Mutational analysis of an antibody Fv modelled against Giardia Spb1

The target was the rRNA methyltransferase Spb1 from Giardia intestinalis, with the sequence: MDFEARNKMSLSAVEKHNATLSTIQERLKNVFPDAKLIKVIDNTPPQSIGKGAHVTLQINCSDFKGLTLIRRHRLVSAVVDDLVESNRIHAISYLLSDK

The starting antibody Fv, numbered sequentially along each of its VH and VL chains, was: VH: QVQLVQSGAEMKKPGASVKVSCKASGYTFTSYAIHWVRQAPGQGLEWMGWISPSDGRTNYAQKFQDWVTMTRDTSINTAYMELRLRSDDTAVYYCARASFRNGIPVFGDWGQGTLVTVSS VL: DIQMTQSPSFLSASVGDRVTITCRASQGISFYLAWYQQKPGKAPKLLIYAAKKLARGVPSRFGGSGSGTEFTLTISSLQPEDFATYYCQQRLSYPRTFGPGTKVEIK

Co-folded model of the target and the binder:
């Protein structure tokens, strides 16, 4: 494999991957502006970069008070459903707290 | 300019199948899901499901799970919805692209609709 | 499933009138609500997303408000091109569900 072609493909995949993580962070901040913590944890195996991100979404927000776990998950997943549908996100885990 | 152009009207009998096409242009086809929504005459809109053109994954509304098959052909930027028809499936069938505004997903682009008439 | 209702089902109005359409969700949907305009023989057109944000190219006479379970679409001064059917849609969860529609006709 040509070294420059391989490096070019690798950088493009990394750039798309990082853009996905940034997009998630930006959207979550817009939807949960009063959250005390919003963290997008990248769990993507190195060999899977370019094949959809694996993320844990950690959010501490009073908006979750009084909500069931399923309800909290829906509020967060609805922000990024299109990224799941387009396979920019491959897997999501949640760490959601009402603090 | 995003365009979704659908195949023409169909007249079918109960028990037949119909395959409606939705040809996309003006954007990267594999980067956005295609949703299918139908509207019976004089009725509201009913979501049927989506397909991811990048890998062919689908998600169907439970009502349609055993009746609908969504596919795509990325070589011609076309999504398909195939439905095994019952007598109450007369409707206009729309494809819509899931896109987003300010990072919030919406149905911003729609095909023109395909009337499927089911009559005995 | 989250059921959506609209009121009124039908209204008759004159050009220049202020029009208000209400949409209710069976469960709280936060701001995950869109409004669509549909003219006869045409596909729906997105008007409002995130309950209150205008889609590109939509005139400022359209406004959206509400959160949780109750939402309102307002047309501040009805124009001839605004006679159509209006649908709300929730997008918090699957299946995506639409309201039954409100038809706005010429008085």
């Amino acid at each position: 494999m040509d070294f420059e072609a391989r490096n070019k493909m690798s950088l493009s995949a990394v750039e798309k991957h990082n853009a996905t993580l940034s997009t998630i962070q930006e959207r979550l901040k817009n939807v949960f502006p009063d959250a005390k913590l919003i963290k997008v944890i990248d769990n993507t195996p190195p060999q899977s970069i370019g094949k959809g991100a694996h993320v844990t979404l950690q959010i501490n927000c009073s908006d979750f008070k009084g909500l069931t776990l399923i309800r909290r998950h829906r509020l967060v997943s609805a922000v990024v459903d299109d990224l799941v549908e387009s396979n920019r996100i491959h897997a999501i885990s949640y760490l959601l707290s009402d603090k | 300019q995003v365009q979704l152009v659908q195949s023409g009207a169909e007249m079918k009998k109960p028990g037949a199948s119909v395959k409606v096409s939705c040809k996309a242009s003006g954007y990267t086809f594999t980067s956005y899901a295609i949703h299918w929504v139908r509207q019976a005459p004089g009725q509201g809109l009913e979501w049927m499901g989506w397909i991811s053109p990048s890998d062919g994954r689908t998600n169907y509304a439970q009502k349609f799970q055993d009746w609908v098959t969504m596919t795509r052909d990325t070589s011609i930027n076309t999504a398909y919805m195939e439905l095994r028809l019952r007598s109450d499936d007369t409707a206009v069938y729309y494809c819509a692209r899931a896109s987003f505004r300010n990072g919030i997903p919406v149905f911003g682009d729609w095909g023109q609709g395909t009337l499927v008439t089911v009559s005995s | 499933d989250i059921q959506m209702t609209q009121s009124p089902s039908f209204l008759s109005a004159s050009v220049g009138d202020r029009v208000t359409i209400t949409c209710r969700a069976s469960q709280g949907i936060s701001f995950y609500l869109a409004w669509y305009q549909q003219k006869p023989g045409k596909a729906p057109k997105l008007l409002i997303y995130a309950a209150k944000k205008l889609a590109r190219g939509v005139p400022s006479r359209f406004g959206g408000s509400g959160s949780g379970t109750e939402f309102t679409l307002t047309i501040s001064s009805l124009q001839p091109e605004d006679f159509a059917t209006y649908y709300c849609q929730q997008r918090l969860s699957y299946p995506r569900t639409f309201g039954p529609g409100t038809k706005v006709e010429i008085k």

Every structure and every effect on binding described here was computed rather than measured.

Mutation of VH alanine 33 to tyrosine was predicted to be very harmful. Ala33, in CDR-H1, had rested against target Glu85, and the mutant could not be placed reliably on the target. A phenol ring was probably too large for a space suited to a methyl group. The starting Fv remained the working design.

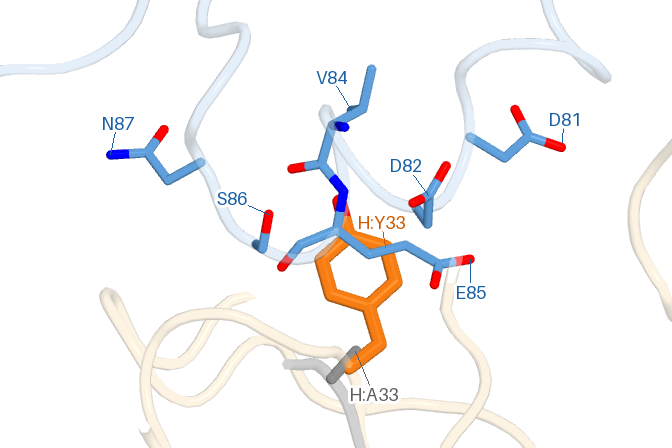
VH alanine 33 to tyrosine, overlaid on the earlier pose, with the old side chain in gray, the new one in orange and target residues, including Glu85, in blue. The close-ups each come from a single predicted structure, whose polar contacts are dashed; only those that persist from model to model count as bonds in the text.

With VL isoleucine 29 changed to threonine and VL tyrosine 94 to histidine, the modelled interface deteriorated sharply. Ile29 had only grazed target Arg71, whereas Tyr94, in CDR-L3, had lain against target Asp81 and hydrogen bonded to Glu85. No dependable binding mode emerged. The shorter histidine may have failed to span these acidic residues, although the effects of the two mutations could not be separated.

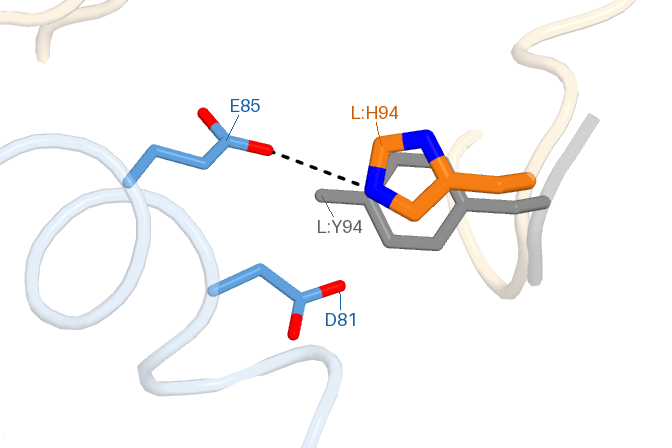
VL tyrosine 94 to histidine, beside target Asp81 and Glu85.

A mutant combining VH arginine 57 to leucine with VL tyrosine 94 to glutamine also fared far worse in the prediction. Arg57, in CDR-H2, had donated a hydrogen bond to the backbone of target Val84. Its positive charge was removed together with the ring that covered target Asp81, and because the mutant's position was uncertain, neither loss could be singled out.

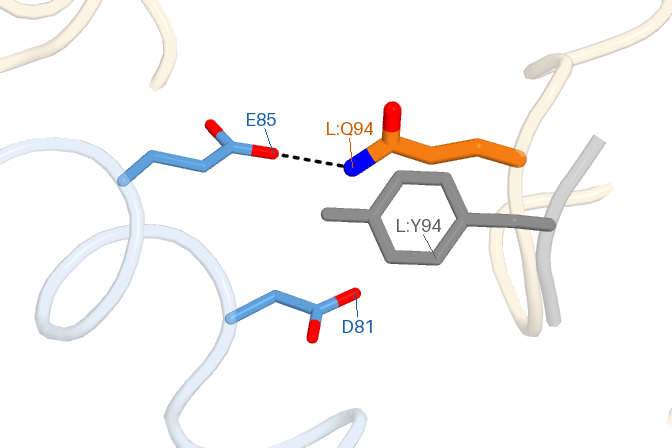
VL tyrosine 94 to glutamine, with target Asp81 and Glu85.

Changing VH serine 54 to lysine and VL tyrosine 94 to tryptophan was predicted to be strongly harmful. Ser54 had been in marginal contact with target Ser86 and Asn87. In the mutant, Lys54 hydrogen bonded to the backbone of target Gly50, and VH Asp55 to target Asn87. Trp94 leaned on target Glu85 but lost the tyrosine's hydrogen bond and its packing against Asp81, losses that may have outweighed the gains in VH.

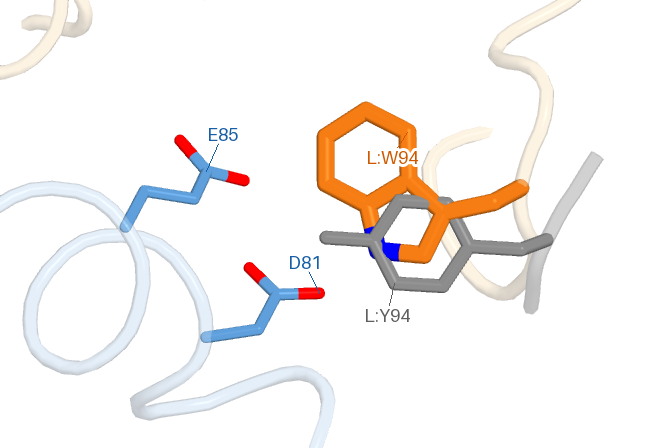
VL tyrosine 94 to tryptophan, near target Asp81 and Glu85.

The paired mutations of VL serine 30 to glycine and VL leucine 92 to serine caused the modelled interface to deteriorate severely. Ser30 had brushed target Arg71 and Leu75, while Leu92 had packed against Arg74 and Leu75. The mutant had no well-defined placement. Loss of the leucine's nonpolar surface was a plausible cause, though glycine might also have loosened CDR-L1.

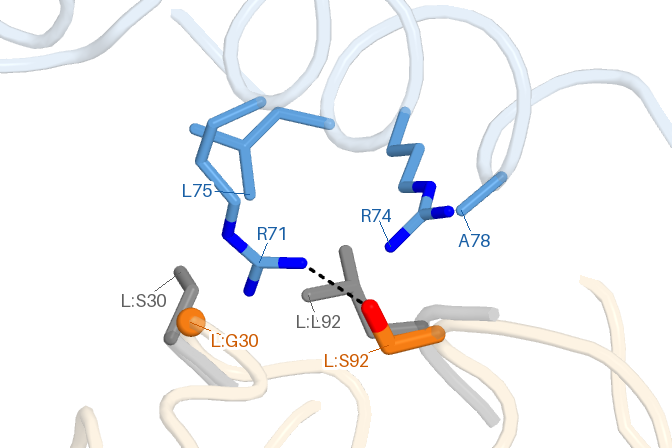
VL leucine 92 to serine and serine 30 to glycine, with target Arg71, Arg74, Leu75 and Ala78.

Mutating VH tyrosine 32 to asparagine and VH glycine 103 to tyrosine was predicted to be harmless, but of no clear benefit. Position 32 stayed at the fringe of target Ser86. In CDR-H3, the backbone hydrogen bond from Gly103 to target Arg27 gave way to a tyrosine that covered target Glu26, Arg27 and Asn30 and hydrogen bonded to Glu26. VH Asp55 and Arg57 gained contact with target Asn87, while VL Tyr32 lost its packing against target Val79. Gains and losses apparently balanced, and the mutations were not retained.

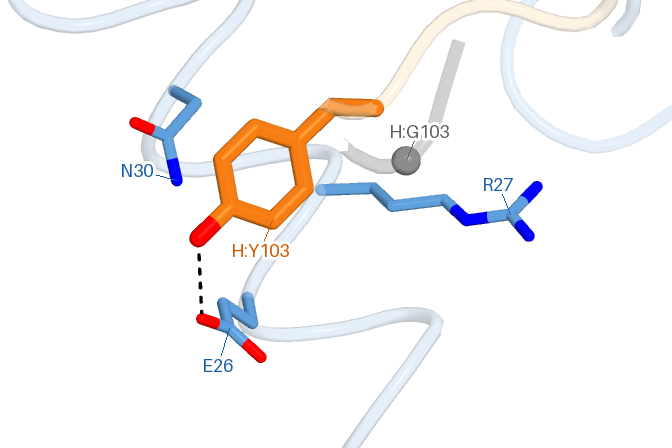
VH glycine 103 to tyrosine, beside target Glu26, Arg27 and Asn30.

On its own, VH arginine 57 to threonine was predicted to be very harmful. The arginine had reached the backbone of target Val84, and without it no convincing complex was obtained. A short, neutral, branched side chain seemed a poor substitute for a long, positively charged one beside this acidic stretch of the target.

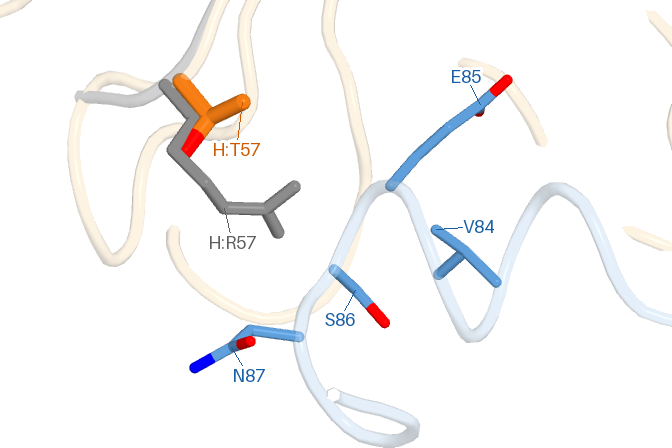
VH arginine 57 to threonine, overlaid on the earlier pose, with target Val84 to Asn87.

When VL tyrosine 32 was mutated to phenylalanine and VL serine 93 to aspartate, the modelled interface improved. Phe32 gave up a hydrogen bond to the backbone of target Leu75 but kept its ring against Ala78 and Val79. Asp93 preserved the serine's packing against target Arg74 and added a salt bridge to it. The new charge pair offered the simplest explanation, although neither mutation was examined alone. Both entered the working design.

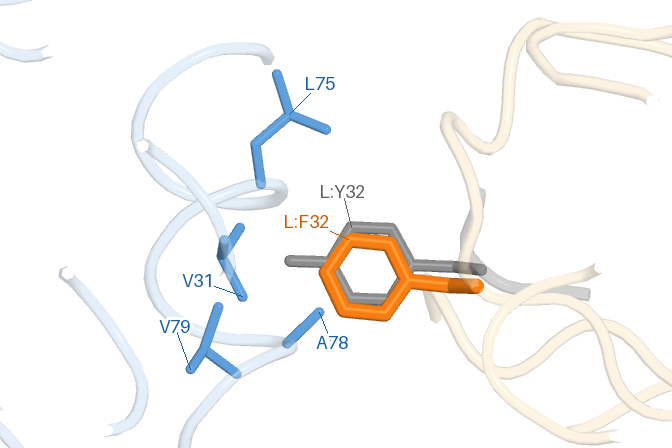
VL tyrosine 32 to phenylalanine, among target Val31, Leu75, Ala78 and Val79.

In this background, VH arginine 57 to lysine left the modelled interface about as good as before and was not adopted. Lysine lost the hydrogen bond to the backbone of target Val84 and made no persistent contact of its own. That bond therefore appeared dispensable, and the contrast with threonine suggested that length or positive charge mattered more.

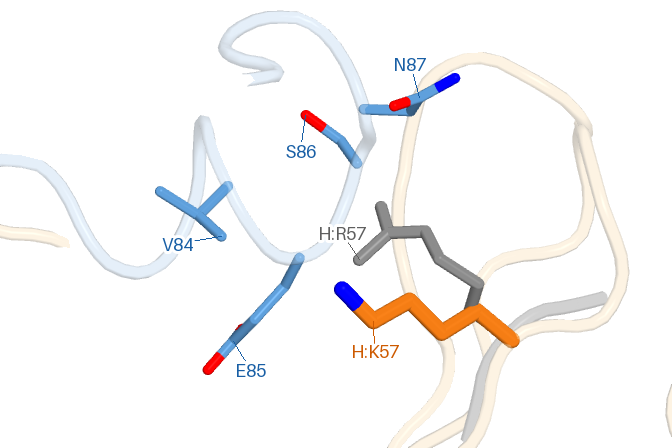
VH arginine 57 to lysine, with target Val84, Glu85, Ser86 and Asn87.

Together, VH serine 52 to arginine and VL leucine 92 to tryptophan were predicted to be highly harmful. Ser52 had hydrogen bonded to the backbone of target Glu85. Arg52 instead spread over target Glu85, Ser86 and Asn87 and bonded to the Val84 backbone, which VH Arg57 released. Trp92 still lay against target Arg74 and Leu75, but lacked the backbone hydrogen bond to Arg74 that Leu92 made in the working design. Either bulky residue could have disturbed a close fit.

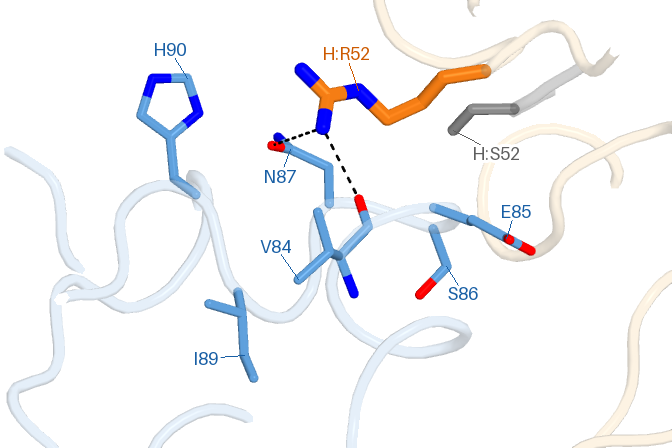
VH serine 52 to arginine, with target residues including Val84, Glu85, Ser86 and Asn87.

The single mutation of VL tyrosine 94 to lysine made the modelled interface deteriorate greatly. Despite a charge complementary to target Asp81 and Glu85, lysine engaged neither consistently, and new packing of VL Phe32 against target Leu75 did not compensate. The site seemed to need the tyrosine's rigid ring and well-placed hydroxyl more than another positive charge.

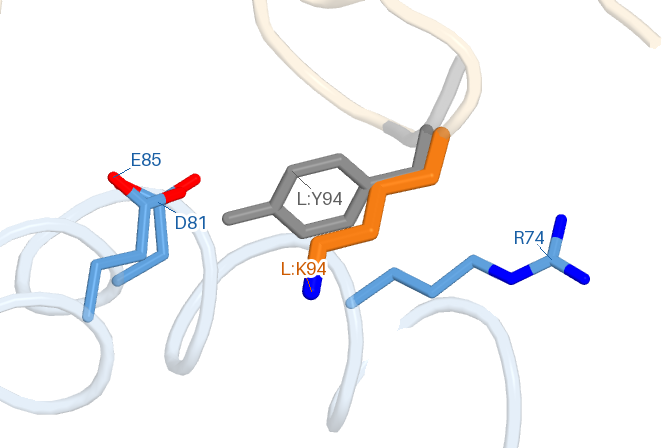
VL tyrosine 94 to lysine, near target Arg74, Asp81 and Glu85.

Combining VH arginine 57 to lysine with VL tyrosine 94 to serine was likewise predicted to be very harmful. The former contacts of these positions with target Val84, Asp81 and Glu85 disappeared without replacement. Since Lys57 alone had been tolerated, the damage most likely came from Ser94, whose hydroxyl lay too near the backbone to stand in for that of tyrosine.

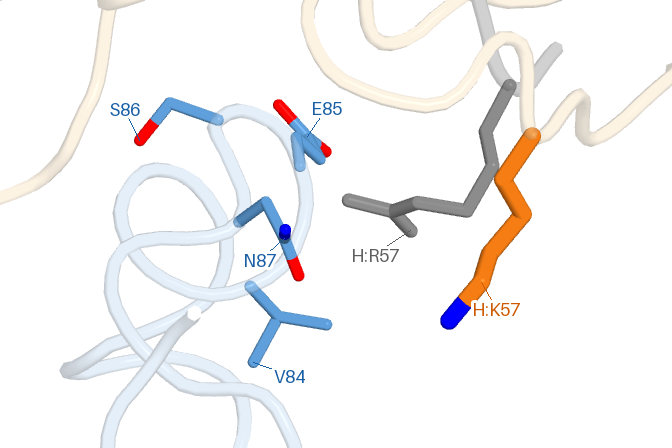
VH arginine 57 to lysine in the double mutant, beside target Val84 to Asn87.

Mutation of VH serine 31 to aspartate and VH serine 54 to asparagine was predicted to be helpful. Both serines had only skimmed the target, Ser31 near Lys16 and Ser86, and Ser54 near Ser86 and Asn87. Asp31 now formed a salt bridge with target Lys16, while Asn54 packed against target Asn87 and hydrogen bonded to it. Slightly longer polar side chains appeared to close gaps at the rim, though their separate contributions were unknown. Both were carried into the working design.

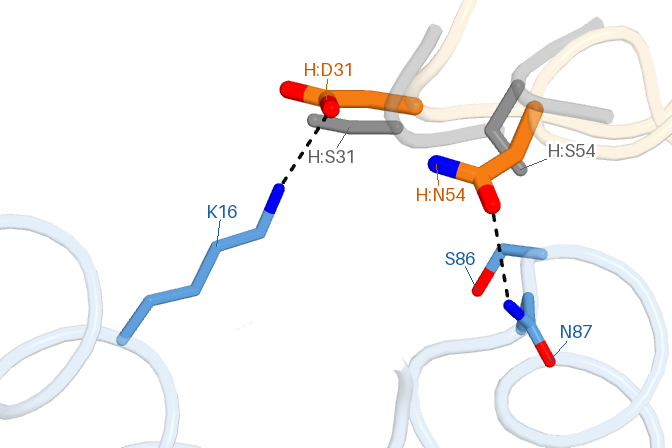
VH serine 54 to asparagine and serine 31 to aspartate, with target Lys16, Ser86 and Asn87.

After VL phenylalanine 32 was changed to leucine, the modelled interface deteriorated steeply. Leucine retained contact with target Ala78 but no longer reached Val79, and a new backbone hydrogen bond from VH Asp31 to target Ser86 did not offset this. The nonpolar patch apparently called for the breadth of an aromatic ring, which both tyrosine and phenylalanine had supplied.

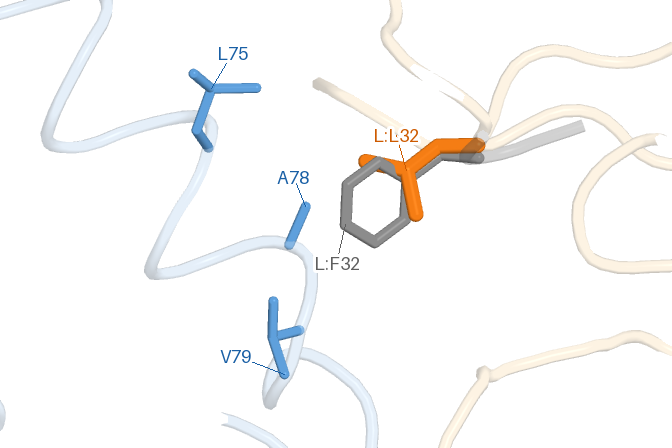
VL phenylalanine 32 to leucine, beside target Leu75, Ala78 and Val79.

Changing VL glycine 28 to aspartate and VL leucine 92 to glutamate was predicted to be harmful. Position 28 kept its backbone hydrogen bond to target Arg71. Glu92 gained a salt bridge to that arginine, but surrendered the leucine's packing against target Arg74 and Leu75 and its backbone bond to Arg74. The charge pair was probably a poor exchange, although a cost from Asp28 could not be excluded.

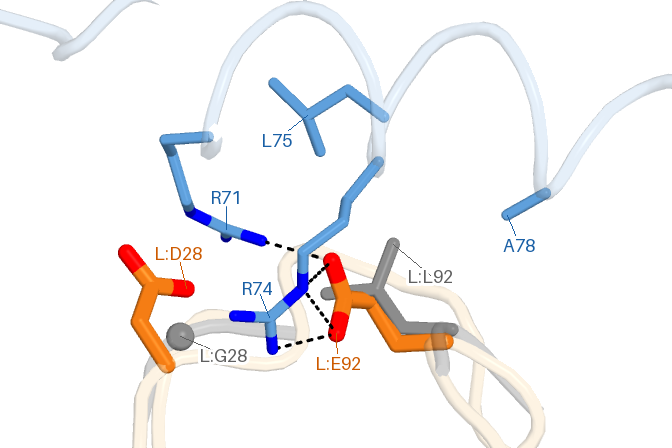
VL leucine 92 to glutamate and glycine 28 to aspartate, with target Arg71, Arg74, Leu75 and Ala78.

In the mutant bearing VH arginine 57 to leucine and VH arginine 101 to serine, the modelled interface deteriorated. By this stage Arg57 packed against and hydrogen bonded to target Asn87 as well as bonding to the Val84 backbone, and leucine kept none of this. Position 101 had no lasting target contact before or after, while VL Phe32 gained packing against target Leu75. Loss of Arg57 was the likelier cause, but Arg101 could have acted indirectly.

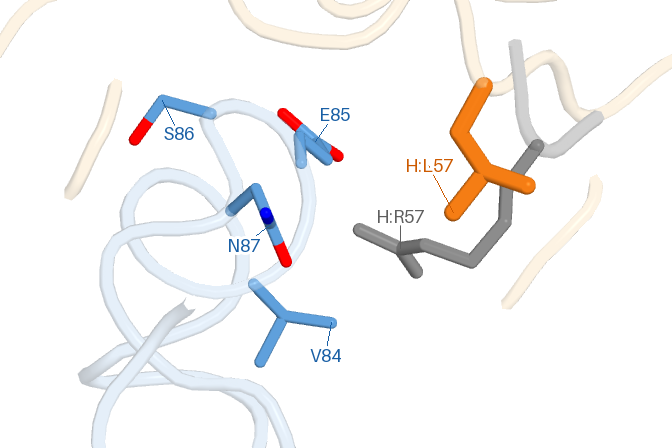
VH arginine 57 to leucine, near target Val84, Glu85, Ser86 and Asn87.

Mutation of VH glycine 103 to proline was predicted to be helpful. Gly103 no longer held a stable target contact in the working design, and proline only grazed target Val31 and Val79. However, neighbouring VH Asn102 gained a hydrogen bond to target Asn30, and VH Asp55 gained one to target Asn87. Proline may have acted by restraining CDR-H3 in a favorable shape. It joined the working design.

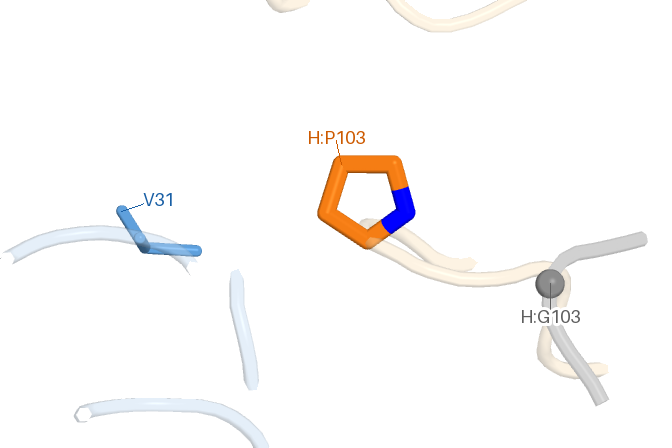
VH glycine 103 to proline, with the earlier binder overlaid on the new pose, near target Val31.

Introducing VH alanine 98 to proline with VL serine 30 to tyrosine was predicted to be harmless, without a clear gain. Ala98 had been at the edge of target Glu85, whereas Pro98 packed against target Asp82. Tyr30 turned a glancing contact with target Leu75 into packing, and VL Phe32 also reached that leucine. The contacts did not explain the lack of benefit, and the working design was left unchanged.

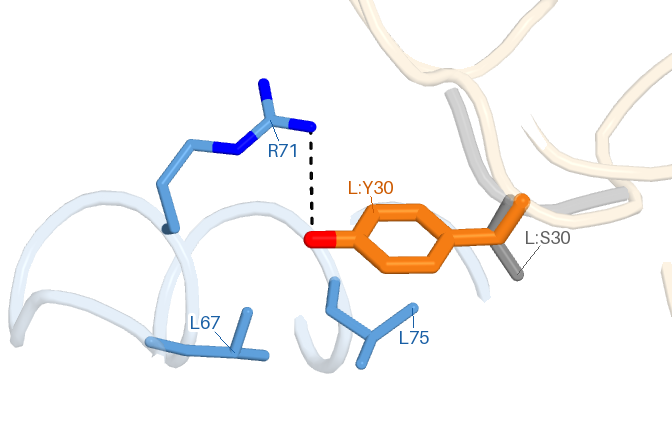
VL serine 30 to tyrosine, beside target Leu67, Arg71 and Leu75.

The best design thus carried VH Asp31, Asn54 and Pro103 with VL Phe32 and Asp93. Its interface was modelled with confidence and predicted to be far better than that of the starting Fv. Its sequence was: VH: QVQLVQSGAEMKKPGASVKVSCKASGYTFTDYAIHWVRQAPGQGLEWMGWISPNDGRTNYAQKFQDWVTMTRDTSINTAYMELRLRSDDTAVYYCARASFRNPIPVFGDWGQGTLVTVSS VL: DIQMTQSPSFLSASVGDRVTITCRASQGISFFLAWYQQKPGKAPKLLIYAAKKLARGVPSRFGGSGSGTEFTLTISSLQPEDFATYYCQQRLDYPRTFGPGTKVEIK

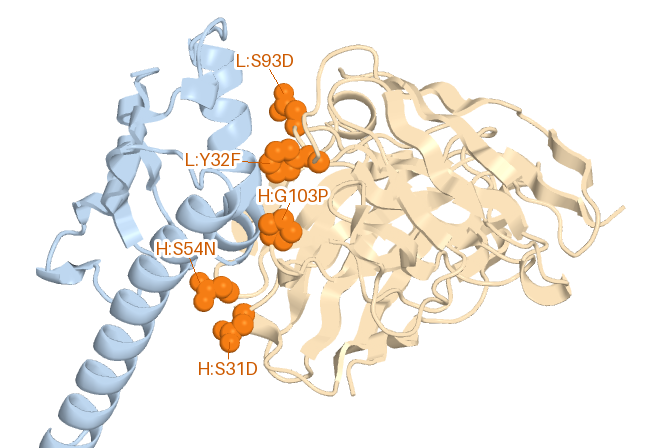
The final complex, with the target in pale blue, the binder in pale orange and side chains that differ from the start as orange spheres.

Overall, the predictions favored a binder built around target Asp81 and Glu85. In the best design, VL Arg91 and Arg96 supplied salt bridges there, VL Tyr94, VH His35 and VH Ser52 supplied hydrogen bonds, and VH Trp50 and the small VH Ala33 provided packing. The target helix from Arg74 to Val79 was best matched by an aromatic ring at VL 32 and leucine at VL 92, while VH 57 suited a long, basic side chain. Improvements accompanied proline at VH 103 and, in paired mutations, complementary polar groups at the rim: aspartates at VL 93 and VH 31 facing target Arg74 and Lys16, and asparagine at VH 54 facing target Asn87. The predictions argued against replacing VL Tyr94, placing a bulky residue at VH 33, removing the ring at VL 32 or neutralizing VH 57. With less certainty, because the mutations came in pairs, they also argued against enlarging VH Ser52 or replacing VL Leu92.